# A nanobody against diphthamide biosynthesis protein 3

The starting design was a nanobody with its CDR2, CDR3 and part of its framework set against diphthamide biosynthesis protein 3 from Debaryomyces hansenii. The structures and binding effects here are a computer model's predictions, presumably reasonable but never measured.

Target: METIYDEIEIEDFTFDPVTQLFQYPCPCGDRFAVSIDDLNDGEDIAVCPSCSLMVKVIFEPEDLQEYYDEI

Starting nanobody, numbered sequentially: QVQLVESGGGLVQTGGSLRLSCAASGRTSDILTDGWFRQAPGKEREFVSSISVSRGTTFYANSVKGRFTISRDNAKNTVYLQMNSLKAEDTAVYYCAAIVPLGDDYRRGDFEFYWGQGTQVTVSS

Folding the sequences together gives this model.
């Protein structure tokens, strides 16, 4: 069983529109990361690349709309 | 390594339109997102728009939403910025960028930015 370190509301992530990543600080000093494209593909896990800890990203599909520039 | 060449800049009156192009060559398969940035005299380079390679997801700076449209032609490895309803505040050098993850995993959060030479856009009344 993979261990989920925590469950983090998407509002607490930092979003970078250049890379299109959501990131959140990891205890190891790196950051948990997941792209908005991957969230739209059905992922809800952000992974720290340095220590492999995982957090569950808490969001509703509507929450992603505030980040889009759809017409 | 990725090489980028911008074109399409120029002088235009307020309310006018321009279309910028950015042709990419080299290792273009590694690109995560393409983007447009701009830099006005005496100001820092600022984000204008981005488009993801995987789903074509677009984002815009608040100052250009509804007026600018980014698009990508995957067959030509070319990114476009359609700029409509131009204002004097849009005057800047526009740079296209290709954002490439180091180590082939975007989750590392380490990216290399490849920049074009820049193209001048001047909006006069």
């Amino acid at each position: 069983m993979e261990t989920i370190y925590d469950e983090i509301e998407i509002e607490d992530f930092t979003f970078d529109p250049v890379t299109q990543l959501f990131q959140y600080p990891c205890p190891c000093g790196d950051r948990f990361a997941v792209s908005i494209d991957d969230l739209n593909d059905g992922e809800d896990i952000a992974v720290c690349p340095s220590c492999s800890l995982m957090v569950k990203v808490i969001f509703e599909p509507e929450d992603l709309q505030e980040y889009y520039d759809e017409i | 390594q990725v090489q980028l060449v911008e074109s399409g800049g120029g002088l235009v009156q307020t309310g006018g339109s321009l279309r910028l192009s950015c042709a990419a060559s080299g290792r273009t398969s590694d690109i995560l997102t393409d983007g447009w940035f701009r830099q006005a005299p005496g100001k820092e380079r600022e984000f204008v728009s981005s488009i993801s390679v995987s789903r074509g997801t677009t984002f815009y700076a608040n100052s250009v939403k509804g007026r600018f449209t980014i698009s990508r032609d995957n067959a030509k490895n070319t990114v476009y910025l359609q700029m409509n309803s131009l204002k004097a505040e849009d005057t800047a050098v526009y740079y296209c960028a290709a954002i490439v993850p180091l180590g082939d995993d975007y989750r590392r959060g380490d990216f290399e930015f490849y920049w074009g030479q820049g193209t001048q856009v001047t909006v006069s009344s």

The target's Pro17–Thr19 loop lay against the binder's Phe37, Phe47, Phe111 and Phe113. CDR2 met the target's strand residue Gln20 and helical Asp37 and Asp41, while CDR3 reached its Leu21 and Asp38. Below, substituted residues are always the binder's, and their contact partners the target's.

## T57L+T58A+G109E

In CDR2, Thr57 hydrogen-bonded to Gln20 and Asp37, while Thr58, like Gly109 in CDR3, had no steady partner. Predicted affinity declined sharply from the starting design, and the candidate could not be placed reliably. Leucine lacks threonine's hydroxyl, which may have mattered.

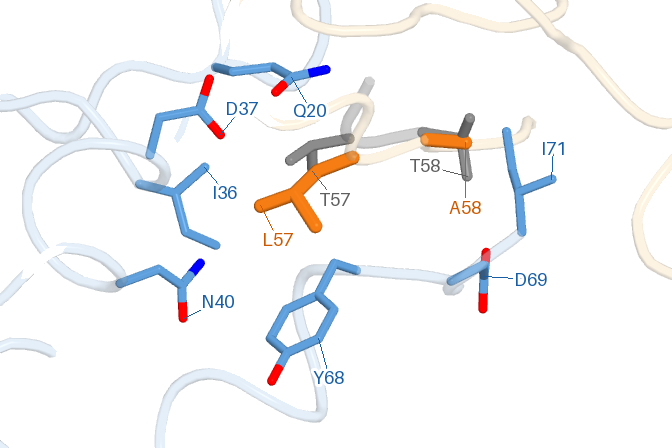
T57L and T58A near the target's Gln20, Asp37 and Tyr68, with old side chains gray, new ones orange and target residues blue. The close-ups each come from a single predicted structure, whose polar contacts are dashed; the discussion ignores those that don't recur across predictions.

## S50D+I51T+R108D

Ser50 hydrogen-bonded to Gln20 and the Pro17 backbone, Ile51 grazed Gln20, and Arg108 leaned on Pro49. The modelled hold became far looser, with no dependable pose. Extra carboxylates probably suited this acidic target poorly.

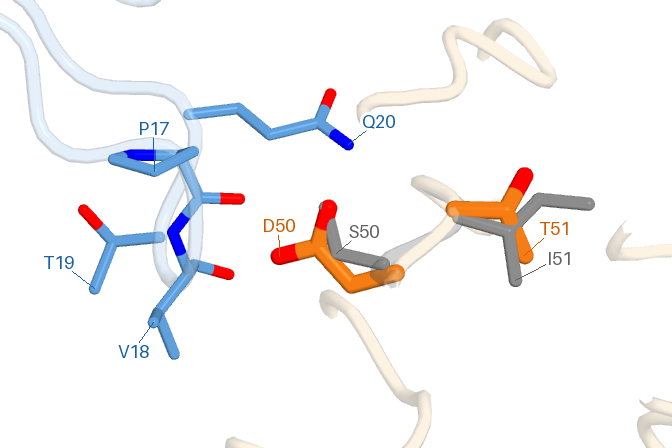
S50D and I51T overlaid on the earlier pose, beside the target's Pro17 and Gln20.

## I51T+F59N+I99Q

Ile51 brushed Gln20, Ile99 touched Val18, and Phe59 nestled among Phe15, Pro17, Gln20, Ile36, Tyr67 and Tyr68. Computed affinity was much lower, and the binding mode uncertain. Asparagine would fill that largely hydrophobic pocket poorly.

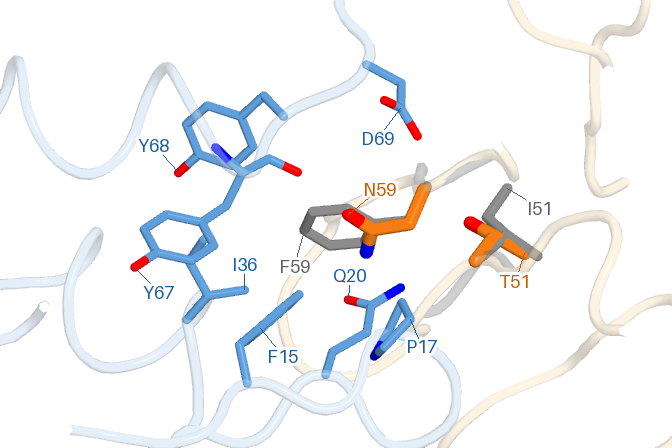
F59N and I51T overlaid on the earlier pose, near the target's Phe15, Gln20 and Tyr67.

## S52E+R107W

Ser52 hydrogen-bonded to Asp37, and Arg107 rested on Val47. Placed in the starting design, the pair shifted predicted binding very unfavorably. No clear pose emerged, but repulsion between glutamate and the target's Asp37 is plausible.

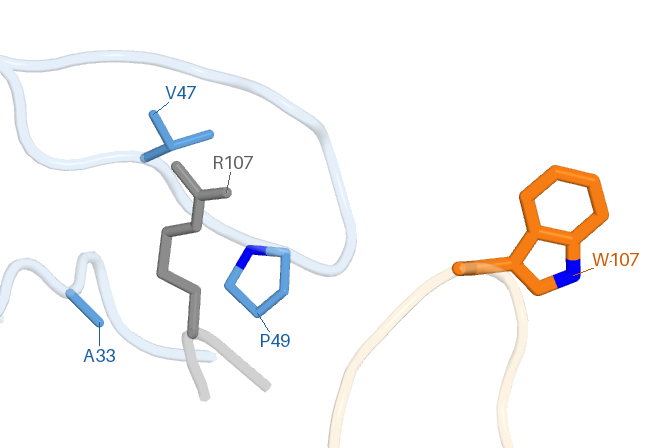
R107W overlaid on the earlier pose, near the target's Ala33, Val47 and Pro49.

## T57P+I99N

Thr57 bonded to Gln20 and Asp37, and Ile99 touched Val18. This candidate was predicted to bind more weakly than the starting design. It docked differently, with Pro57 grazing Glu7 and Asn99 hydrogen-bonding to Tyr24, perhaps because proline could not preserve threonine's polar contacts.

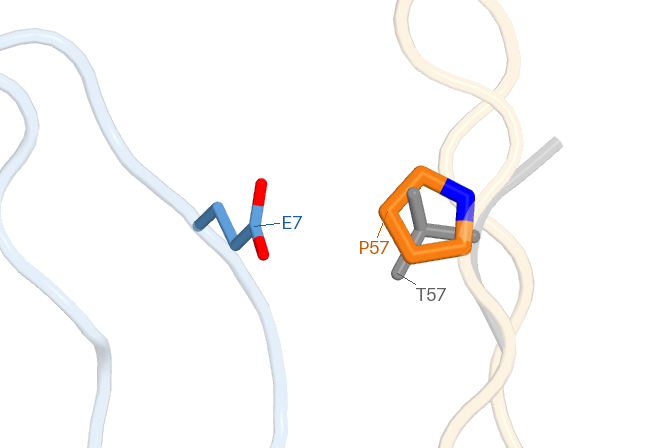
T57P near the target's Glu7, with the old binder overlaid on the new pose.

## S54N+F59L

Ser54 skimmed Asp37, and Phe59 filled the pocket by Phe15 and Tyr67. Predicted affinity fell steeply, leaving no trustworthy pose. Leucine is hydrophobic too, so the ring's size and shape may matter, although S54N could have contributed.

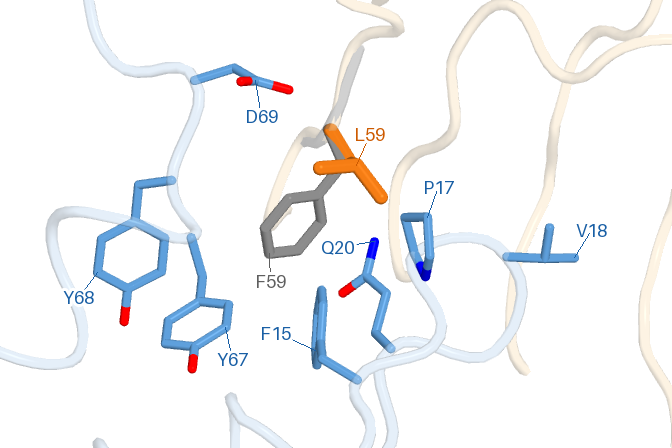
F59L overlaid on the earlier pose, among the target's Phe15, Pro17, Tyr67 and Tyr68.

## S52W+R108K+F113T

Ser52 bonded to Asp37, Arg108 touched Pro49, and Phe113 covered Val18. The computed grip was much looser, and the docking unresolved. Tryptophan may have crowded the interface while threonine left the target's Val18 less covered.

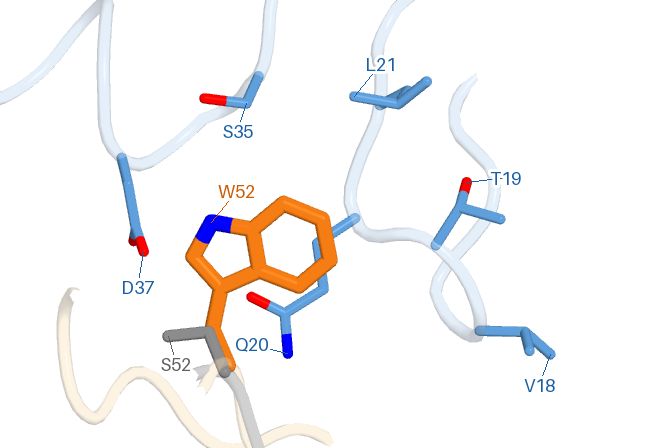
S52W overlaid on the earlier pose, near the target's Gln20, Ser35 and Asp37.

## T33S+F59K+F111M

Thr33 in CDR1 bonded to the Val18 backbone, Phe59 occupied its pocket, and Phe111 lay across Thr19 and Leu21. Modelled affinity came out far lower, without a credible pose. Burying lysine in place of an aromatic ring was probably costly.

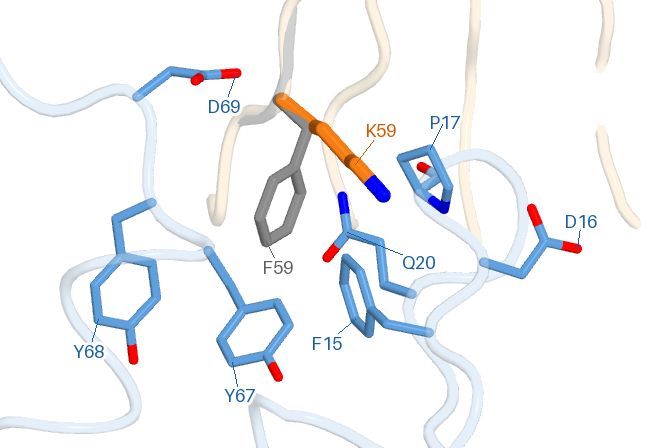
F59K overlaid on the earlier pose, among the target's Phe15, Pro17 and Tyr67.

## L32Y+S52R+T58H

Leu32 in CDR1 grazed Thr19, Ser52 bonded to Asp37, and Thr58 had no steady partner. Together these substitutions shifted predicted binding favorably, and the candidate became the best design so far.

Tyr32 lay against Thr19 and hydrogen-bonded to its backbone. Arg52 formed a salt bridge with Asp37, and His58 reached Asp69 and Ile71, bonding to the Asp69 backbone. Longer reach and complementary charge presumably outweighed the hydrogen bonds lost from the binder's Arg55 to the target's Asp37 and from its Tyr106 to the target's Ser35. No single substitution can be credited.

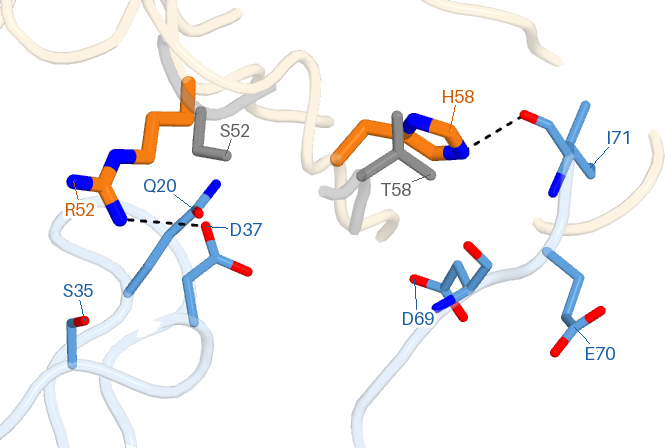
T58H and S52R with the target's Asp37, Asp69 and Ile71.

## T33V+D110E

Thr33 bonded to the Val18 backbone, while Asp110 in CDR3 had no steady contact. This candidate was predicted to bind more strongly than the best design so far, and replaced it. Val33 only brushed Val18 and Gln20, Glu110 stayed unengaged, and the binder's Tyr106 settled against the target's Ser35. These contacts do not readily explain the gain.

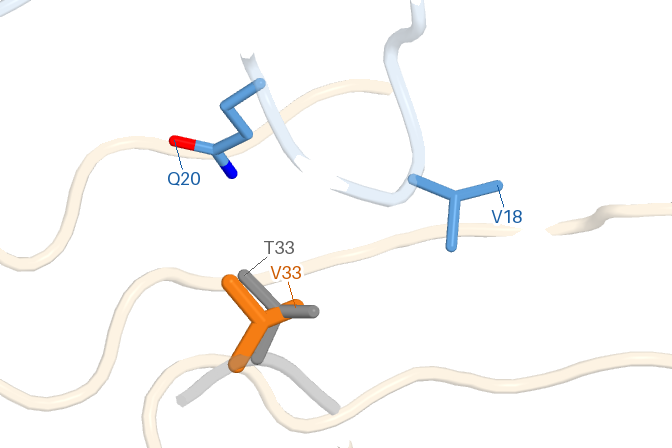
T33V beside the target's Val18 and Gln20.

## S50I+Y106N+F113Y

Ser50 bonded to Pro17 and Gln20, Tyr106 touched Ser35 and bonded to Asp38, and Phe113 covered Val18. Predicted affinity dropped far below the best design so far, with no reliable placement. Losing the hydroxyl at 50 or the ring at 106 could be responsible.

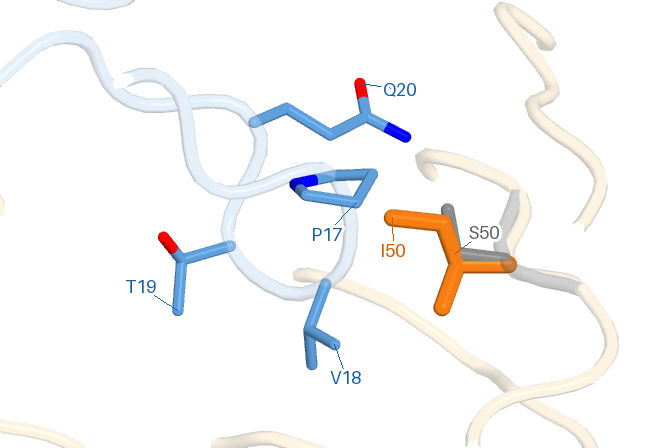
S50I overlaid on the earlier pose, beside the target's Pro17, Val18 and Gln20.

## Y32H+G109A+F111I

Tyr32 bonded to Thr19, Gly109 skimmed Leu21, Gln23 and Arg31, and Phe111 spanned Thr19 and Leu21. The modelled hold loosened greatly. His32 had no steady partner, Ala109 grazed Pro49, and Ile111 scarcely reached Thr19. The smaller side chains at 32 and 111 apparently left the target's loop poorly supported.

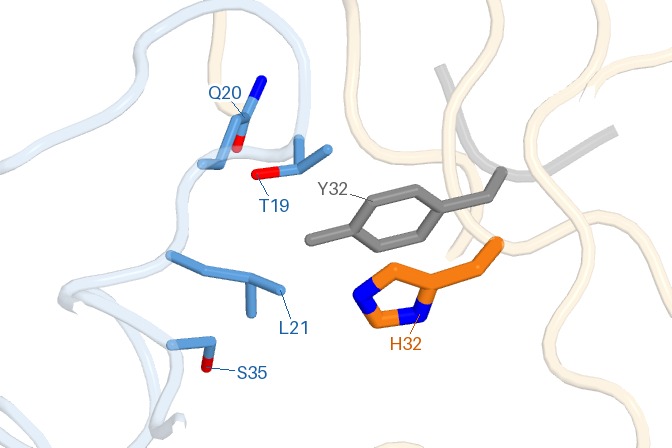
Y32H near the target's Thr19, Gln20 and Leu21.

## R52G+R107Y+F111I

Arg52 paired with Asp37, Arg107 brushed Ala33 and Asp38, and Phe111 spanned Thr19 and Leu21. Computed affinity was far lower. Gly52 made only glancing contacts, Tyr107 met Val47, and Ile111 kept Thr19 but not Leu21. A new hydrogen bond from the binder's Ser54 to the target's Asp37 seemingly could not offset the lost salt bridge and packing.

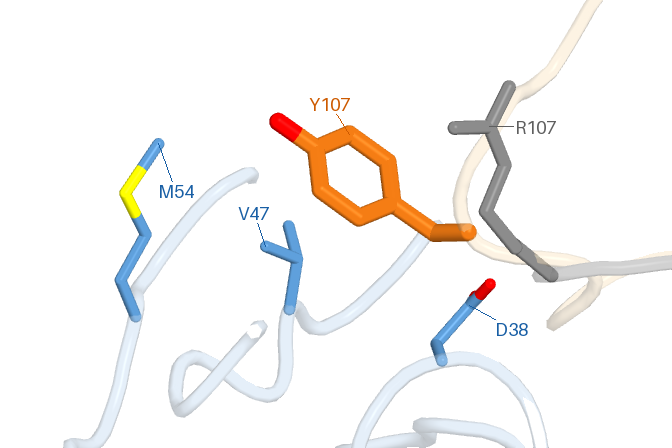
R107Y near the target's Asp38, Val47 and Met54.

## Y32L+T57K+I99Y

Tyr32 bonded to Thr19, Thr57 bonded to Gln20 and Asp37, and Ile99 grazed Val18. The combination shifted predicted binding very unfavorably, leaving the pose undetermined. Although lysine complements aspartate, it may have been too long for threonine's place.

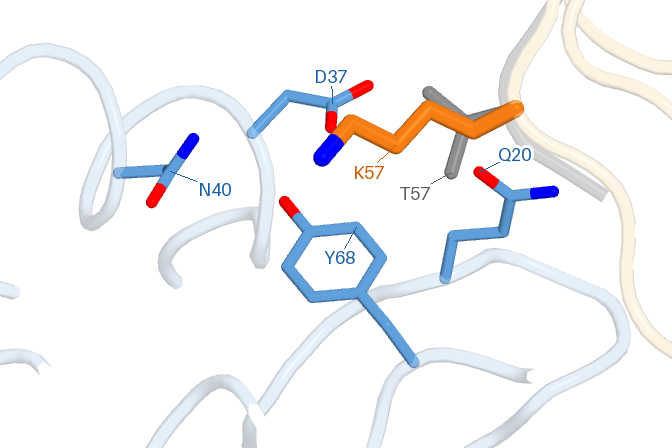
T57K overlaid on the earlier pose, near the target's Gln20, Asp37 and Tyr68.

## Y32S+R52H+Y106F

Tyr32 engaged Thr19, Arg52 paired with Asp37, and Tyr106 met Ser35 and Asp38. This candidate was predicted to be a much weaker binder. Ser32 lost contact, His52 merely brushed Gln20, and Phe106 lay against Thr19 and Leu21. The shorter residues at 32 and 52 probably could not reach their former partners.

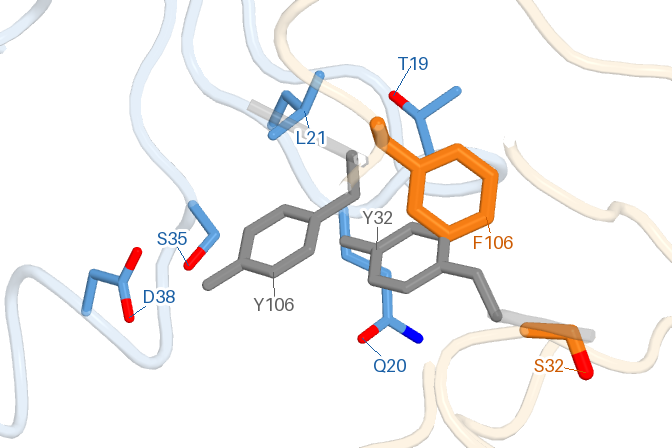
Y106F and Y32S near the target's Thr19, Leu21, Ser35 and Asp38.

## S50T+G103Y+Y106F

Ser50 bonded to Pro17 and Gln20, Gly103 in CDR3 had no steady partner, and Tyr106 met Ser35 and Asp38. Predicted affinity improved on the best design so far, and all three substitutions were kept.

Thr50 retained the Pro17 backbone bond, gave up the one to Gln20 and added contact with Val18. Phe106 rested on Leu21, and Tyr103 remained unengaged. Added nonpolar packing may explain the gain, and phenylalanine at 106 was at least tolerated in the model.

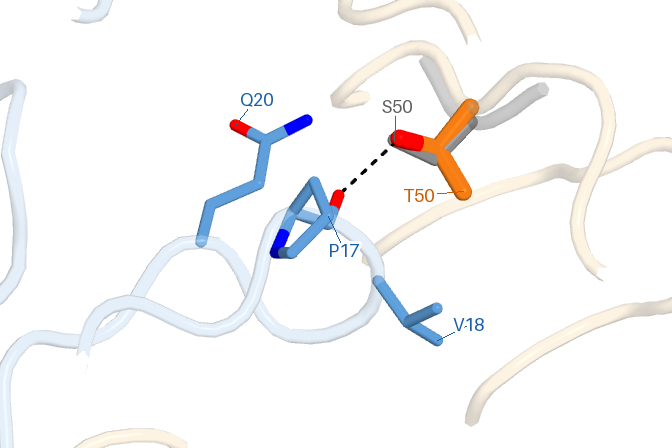
S50T beside the target's Pro17, Val18 and Gln20.

## The final design

The best design overall carried L32Y+T33V+S50T+S52R+T58H+G103Y+Y106F+D110E. It was predicted to bind far better than the start, with a confidently modelled interface.

Final nanobody: QVQLVESGGGLVQTGGSLRLSCAASGRTSDIYVDGWFRQAPGKEREFVSTIRVSRGTHFYANSVKGRFTISRDNAKNTVYLQMNSLKAEDTAVYYCAAIVPLYDDFRRGEFEFYWGQGTQVTVSS

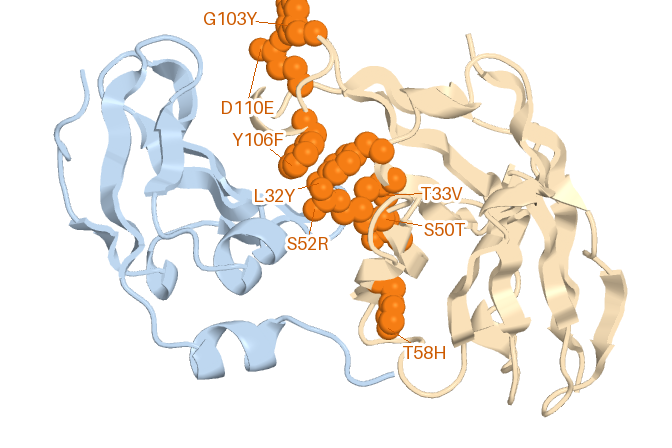
The final complex, with the target pale blue, the binder pale orange and side chains that differ from the start as orange spheres.

## What this target wants from a binder

The predictions favor aromatic cover for the target's Pro17–Leu21 stretch, supplied by the binder's Tyr32, Phe37, Phe47, Phe106, Phe111 and Phe113. They also favor the binder's Phe59 in the pocket by the target's Phe15 and Tyr67, and small hydroxyl-bearing residues at binder positions 50 and 57.

Positive charge appears to suit the acidic surface. In the final model, the binder's Arg52, Arg55, Arg107 and Lys65 paired with the target's Asp37, Asp41, Asp38 and Asp69, respectively, while the binder's His58 bonded to the target's Ile71 backbone.

The predictions argue against acids at binder positions 50 and 52, shortening Tyr32 or Arg52, and replacing Thr57, Phe59 or Phe111. Because every candidate combined substitutions, these preferences remain inferences.